# Designing a minibinder for a CULT domain-containing protein

The target is a CULT domain-containing protein from Alphaproteobacteria.

Target sequence: MLESDIQGKPSSDVNESLSDDDRLFCAACGHPITRSAHAVARRGTHEHTVFNPMGRLFVIRCFSRATGAAAWGDATTEFSWFPGFAWQYALCRGCAEHIGWVYTNADSAFFGLIRQALTDRPKR

Starting binder: DEEEFEEFLRRMPEELRGLARDLARLRRPRPEYALYMIMAPDYVRFIFAKGEPTPELIERVRRIAERRRSPRYEYRVALEDDKLVLEARRRR

Co-folded model of the target and the binder:
Amino acid sequence: MLESDIQGKPSSDVNESLSDDDRLFCAACGHPITRSAHAVARRGTHEHTVFNPMGRLFVIRCFSRATGAAAWGDATTEFSWFPGFAWQYALCRGCAEHIGWVYTNADSAFFGLIRQALTDRPKR
Amino acid sequence: DEEEFEEFLRRMPEELRGLARDLARLRRPRPEYALYMIMAPDYVRFIFAKGEPTPELIERVRRIAERRRSPRYEYRVALEDDKLVLEARRRR
């Protein structure tokens, strides 16, 4: 007698992505930068609108981690929007685009990333 | 630049825009009056960033704050890390 028509189900490799789509990518090059799960509030809110002495406006989002960003330059407190923190430029590790700032003090760090520098849909 | 300053003000509550313009005018005659700002839903902070503030700058900022008093926002003028700060925070 023929064995039953039990066929193997499709490979399970298609189900691994259900938990992972809070990733945020460099809008310029698609490099993975951070995740929405790393969003934090600083000074009372996650998102800030800021204005620097050079007359530039940014909308920044705060993150506790951004493994796709690299700190660049010497840390300085000059013009820091966040009291008690020094800042350095944050650059995309994939393309070196300026994507925000790394803020550090003696005990901690966070990233202020430019909202328009991040996307949840990388281009191919 | 001037377009980005106007955009920043457009995002600000309308009743704080006059305060912001008066504070920004202080920048023009004196480089030590460089201004930078940060805004959250319930406050805006105006920070004058170069060196210790002079008594003249402090007095001018206090007068602007008095002239621009708002029923909805409390203004605090203080020194933080030797920088002059005006914080406008929404009253509860």

All structures and binding effects here are computed rather than measured, and may be mistaken.

## Alanine 40 to isoleucine

Would this swap give us a better binder? No, a far worse one is predicted. In the binder's first strand, Ala40 grazes target Thr45 and His48. With isoleucine, the binder cannot be placed reliably, perhaps because a branched side chain lacks room.

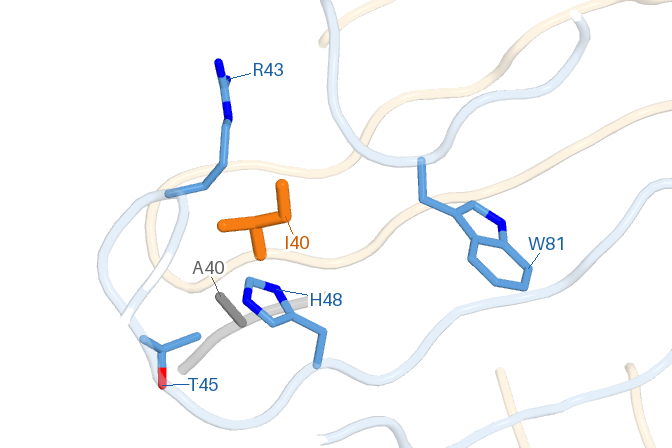
Alanine 40 (gray) to isoleucine (orange), with target Arg43, Thr45, His48 and Trp81 (blue). These views use one predicted model apiece and draw its polar contacts as dashes; the text follows the consensus of the predictions, so the two can differ.

## Aspartate 1 to glycine

Does this variant lose affinity? No, it gains predicted affinity and becomes the incumbent, the design we build on. Either terminal residue makes a backbone hydrogen bond with target Gly55. Binder Asp81 gains a bond to target Gly84's backbone, but the cause of the improvement is unclear.

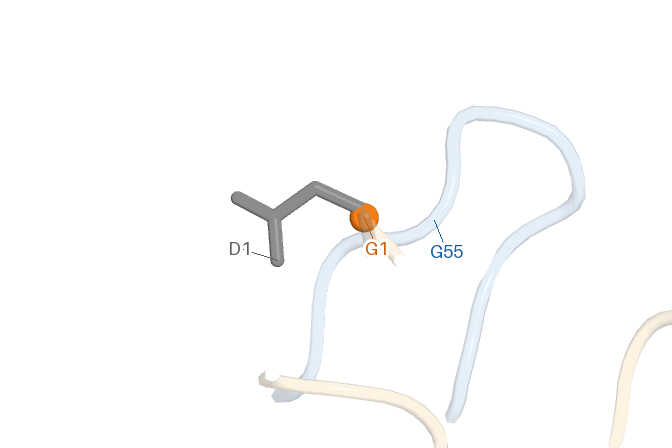
Aspartate 1 to glycine, beside target Gly55.

## Leucine 35 to phenylalanine

Does phenylalanine improve the fit? No, modelled binding is about the same. This first-strand leucine brushes target Phe51, Asn52 and Pro53, the ring only Phe51. Binder Asp81's new bond disappears without evident cost. We keep leucine.

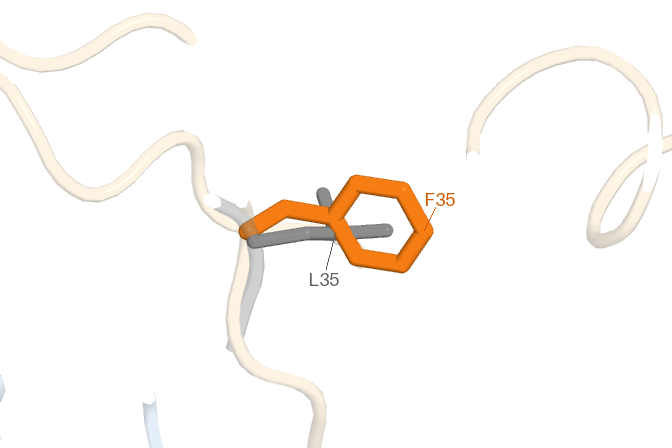
Leucine 35 to phenylalanine, with no target residue close enough to draw.

## Methionine 39 to threonine

Does threonine leave binding intact? No, it severely impairs predicted binding. Both first-strand residues lie against target Thr49 and pair with its backbone. Elsewhere, binder Tyr43 loses its bond to target Arg43's backbone, and binder Arg89 brings a like charge near that arginine, which may contribute.

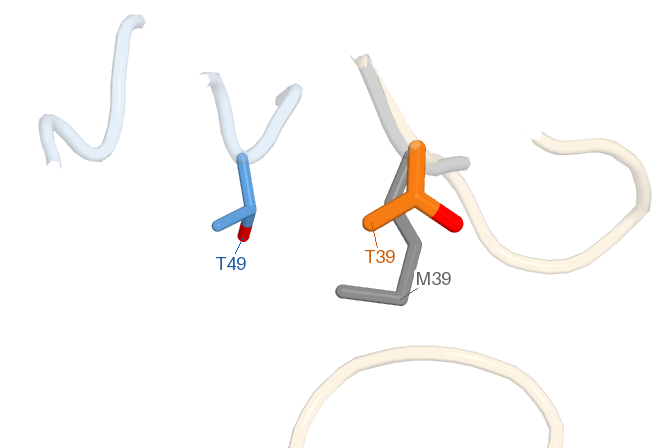
Methionine 39 to threonine, beside target Thr49.

## Isoleucine 38 to histidine

What is the net effect of histidine here? A predicted loss in binding. First-strand Ile38 nestles among target His48, Val50, Trp81 and Phe82. Histidine keeps these neighbours and adds hydrogen bonds, which probably cannot repay burying a polar ring in largely hydrophobic surroundings.

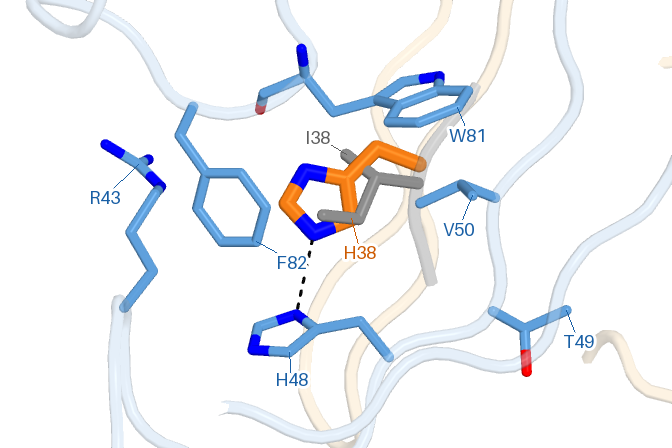
Isoleucine 38 to histidine, among target His48, Val50, Trp81 and Phe82.

## Arginine 27 to glutamine, serine 70 to threonine

Would this pair make a better binder? No, an equivalent one is expected. Neither position, in the second helix and a loop respectively, holds onto the target before or after, and the incumbent stays.

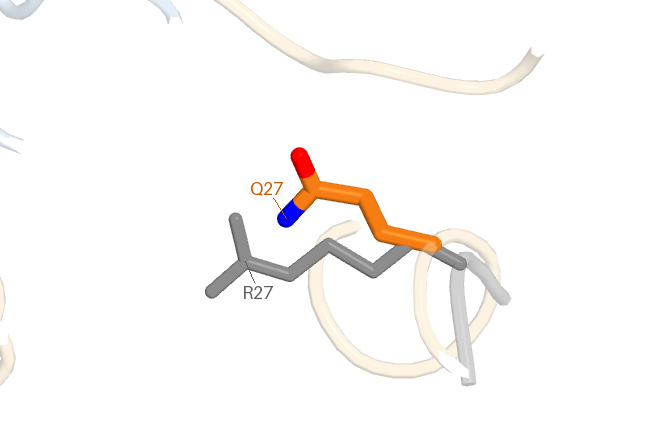
Arginine 27 to glutamine, with no target residue within drawing range.

## Arginine 11 to glutamine

Does this swap cost affinity? Yes, predicted affinity falls. From the first helix, Arg11 lightly touches target Thr49, Leu57 and Val59. Glutamine hydrogen-bonds to Thr49, but arginine's length or charge may be worth more.

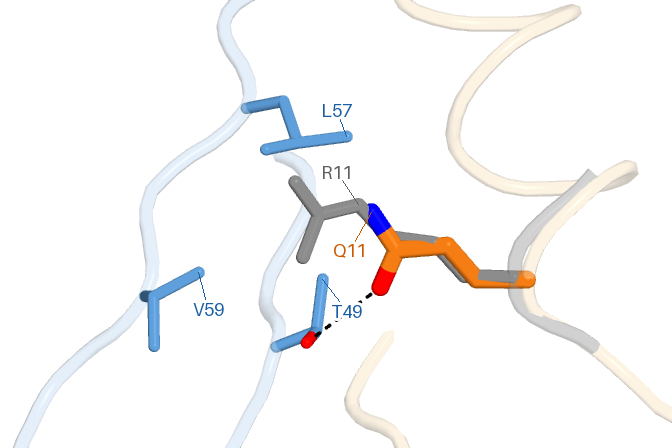
Arginine 11 to glutamine, near target Thr49, Leu57 and Val59.

## Arginine 45 to aspartate, isoleucine 47 to phenylalanine

Do these swaps improve complementarity? Yes, predicted binding improves, and both join the incumbent. On the second strand, Arg45 puts a positive charge beside target Arg43; aspartate replaces that repulsion with a salt bridge. Ile47 skims target Ser80, whereas phenylalanine rests against target Pro83.

Binder Tyr43 also gains a hydrogen bond to Arg43, and binder Lys50 replaces Ala49 against target Phe79. Charge pairing and ring packing could both help, but we cannot separate their contributions.

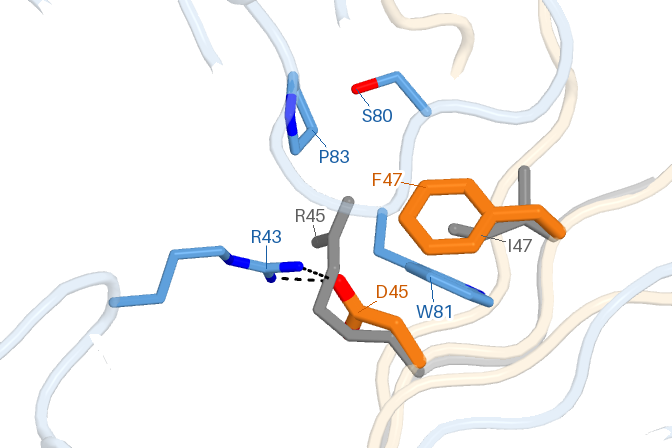
Arginine 45 to aspartate and isoleucine 47 to phenylalanine, with target Arg43, Ser80, Trp81 and Pro83.

## Serine 70 to threonine, arginine 89 to valine

Does binding survive this pair? Yes, essentially untouched in the prediction. Neither the loop position nor the fourth-strand position makes lasting target contact, before or after. Neither swap is kept.

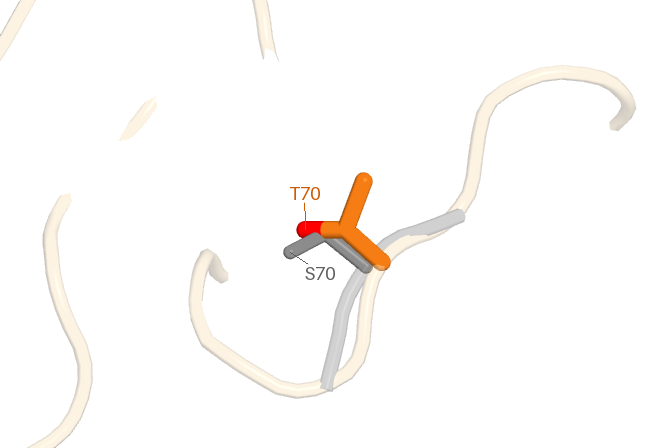
Serine 70 to threonine, with no target residue near enough to show.

## Methionine 37 to alanine, proline 41 to glutamate

Where do these swaps leave binding? At a predicted net loss. On the first strand, alanine keeps the backbone bonds to target Phe51 and Trp81 but loses methionine's hydrophobic contact with Phe51. In the following loop, glutamate gives up proline's contact with target Thr45. Either swap could be responsible.

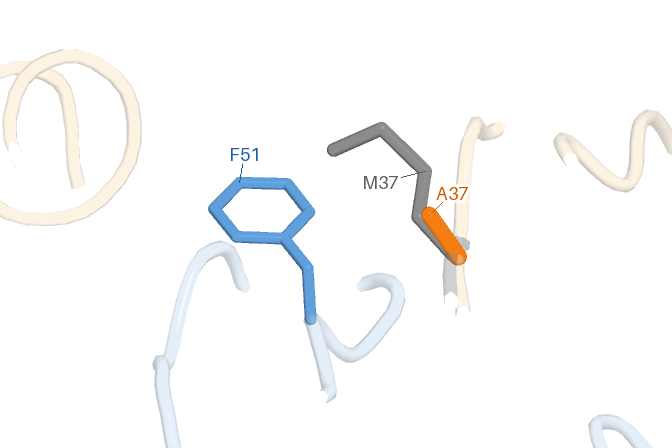
Methionine 37 to alanine, beside target Phe51.

## Alanine 34 to phenylalanine, alanine 49 to isoleucine

Would larger loop residues give a better binder? No, a comparable one is predicted. Phe34 settles against target Pro53 and Phe79, which alanine only brushes, while Ile49 loses a faint touch on Phe79. Both alanines stay.

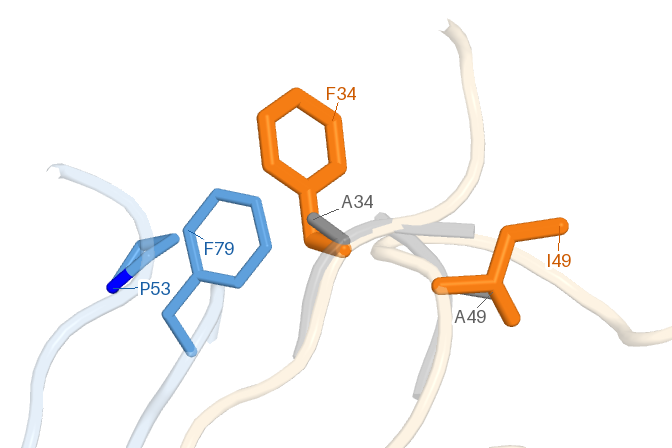
Alanine 34 to phenylalanine and alanine 49 to isoleucine, with target Pro53 and Phe79.

## Glycine 1 to alanine, tyrosine 36 to tryptophan

Does this variant lose affinity? No, computed affinity is preserved. Ala1 loses the backbone bond to target Gly55. On the first strand, tryptophan keeps tyrosine's contacts with target Asn52 and Phe79, trading Pro53 for hydrogen bonds to the backbone of Phe79 and Ser80. The effects may cancel, and the incumbent stands.

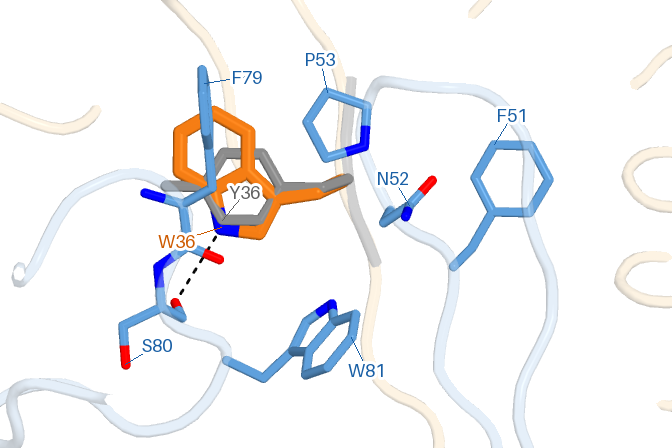
Tyrosine 36 to tryptophan, with target Asn52, Pro53, Phe79 and Ser80.

## Arginine 11 to lysine, aspartate 81 to glycine

Does this pair improve the interface? No, predicted binding holds level, and neither swap is kept. Lys11 leans on target Thr49, and loop residue Gly81 loses the bond to target Gly84. Unlike glutamine, lysine remains long and positive, which may explain why it is tolerated.

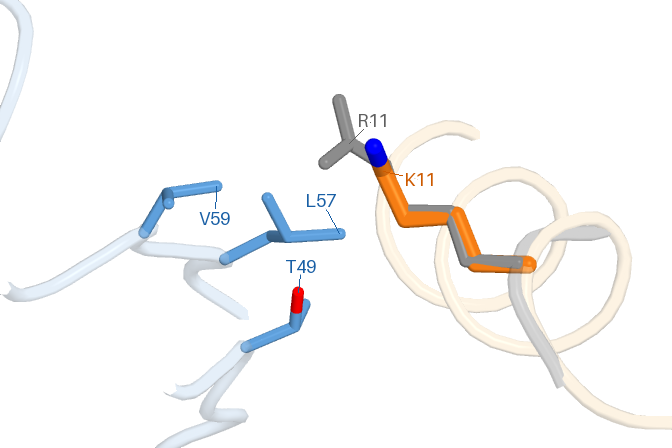
Arginine 11 to lysine, near target Thr49, Leu57 and Val59.

## Glutamate 7 to isoleucine, tyrosine 43 to lysine

Is binding left intact? Yes, the prediction hardly moves. First-helix position 7 still meets target Leu57. Lys43 exchanges tyrosine's hydrogen bonds to target Arg43 for a like charge, and binder Glu87 loses its salt bridge there. New contacts, including a bridge from binder Lys50 to target Glu78, may compensate. The incumbent remains.

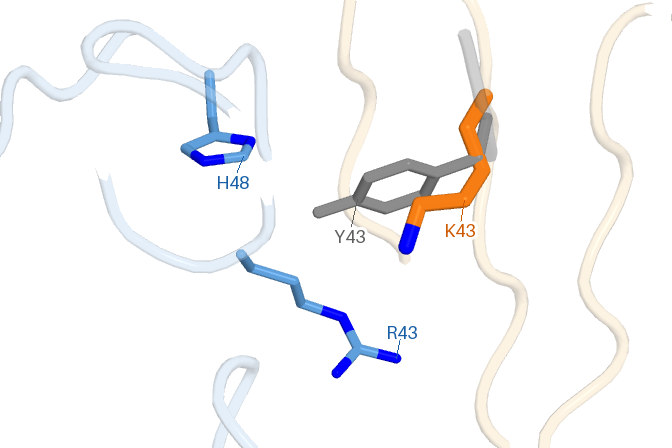
Tyrosine 43 to lysine, near target Arg43 and His48.

## Lysine 50 to glutamine

What does removing this charge do? It has no net effect on modelled binding. Glutamine lies against target Glu78 and Phe79 as the loop's lysine does, so the charge seems dispensable. Lysine stays.

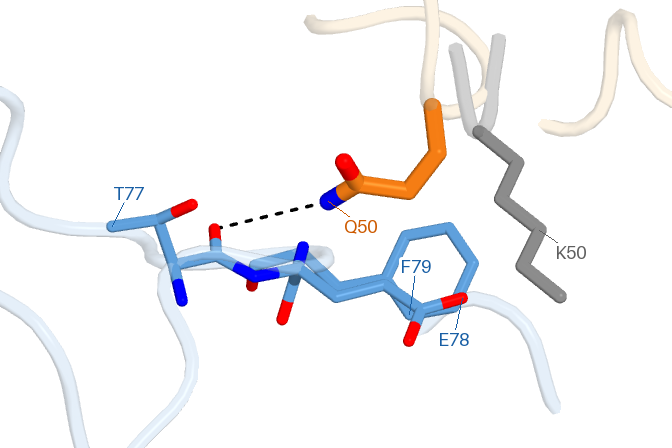
Lysine 50 to glutamine, beside target Thr77, Glu78 and Phe79.

## Lysine 50 to glycine

Would removing the whole side chain help? No, an equivalent binder is predicted, so lysine stays again. Glycine loses contact with target Glu78 and Phe79, while binder Ala34 and Ala49 meet target Pro53 and Phe79, possibly making up the difference.

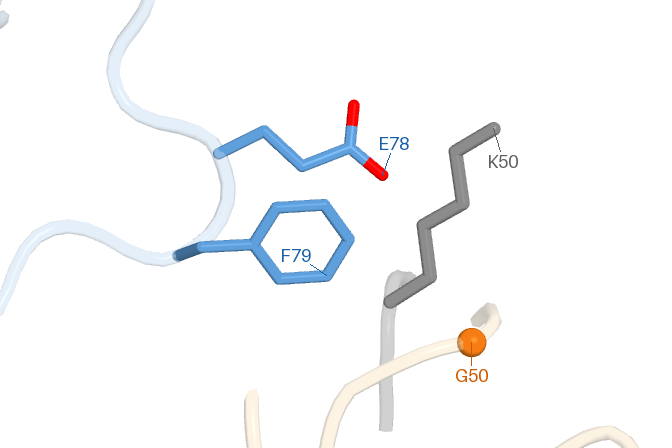
Lysine 50 to glycine, with target Glu78 and Phe79.

## Proline 41 to alanine, tyrosine 43 to tryptophan

Is affinity lost here? No, it is expected to hold, and the incumbent is unchanged. Ala41 lets go of target Thr45. Tryptophan lies against target Arg43 and His48 without tyrosine's hydrogen bonds. Proline thus seems replaceable, hinting that the earlier loss comes from binder Ala37 or from glutamate specifically at 41.

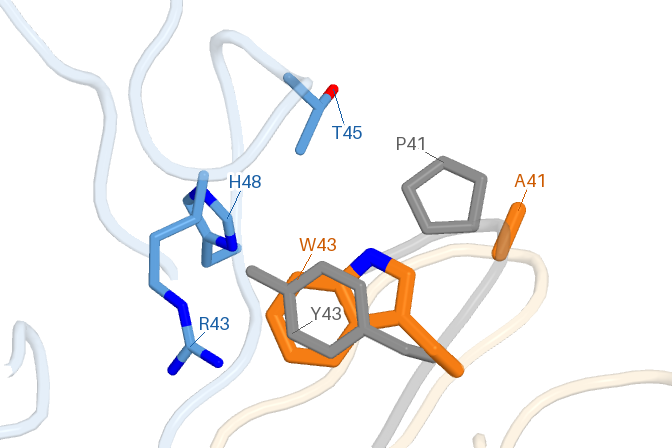
Proline 41 to alanine and tyrosine 43 to tryptophan, with target Arg43, Thr45 and His48.

## The final design

The best design carries aspartate 1 to glycine, arginine 45 to aspartate and isoleucine 47 to phenylalanine. It is predicted to bind far better than the start, with a confidently modelled interface.

Final sequence: GEEEFEEFLRRMPEELRGLARDLARLRRPRPEYALYMIMAPDYVDFFFAKGEPTPELIERVRRIAERRRSPRYEYRVALEDDKLVLEARRRR

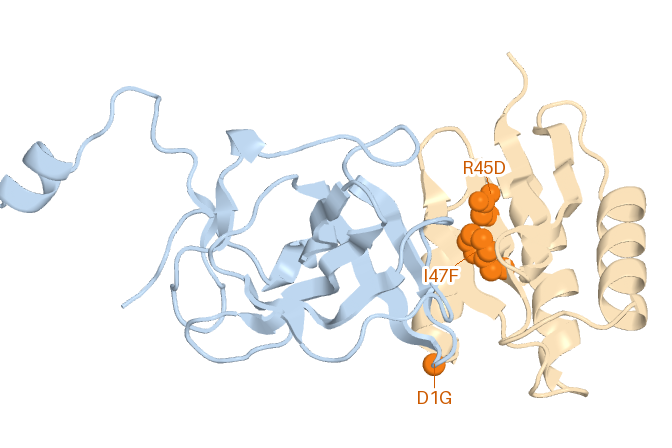
The final complex, with the target pale blue, the binder pale orange and changed side chains as orange spheres.

## What does this target want?

The predictions favor a binder strand whose backbone at 37 and 39 pairs with target Phe51 and Thr49. Along it, they prefer hydrophobic isoleucine at 38, methionine at 39 and probably 37, and small alanine at 40. Aromatic Tyr36 meets target Asn52 and Phe79.

On the first helix, Phe5 and Phe8 cover target Phe51, and Glu4 pairs with target Arg56, though no variant tests them. A long, positive side chain seems preferred at binder position 11, and glycine beats aspartate at 1. An acid at 45 facing target Arg43 and an aromatic ring at 47 against target Pro83 are favored together. Binder positions 43 and 50 appear tolerant.

The predictions argue against isoleucine at 40, threonine at 39, histidine at 38, glutamine at 11, and alanine at 37 combined with glutamate at 41. An added hydrogen bond or contact alone does not ensure better predicted binding.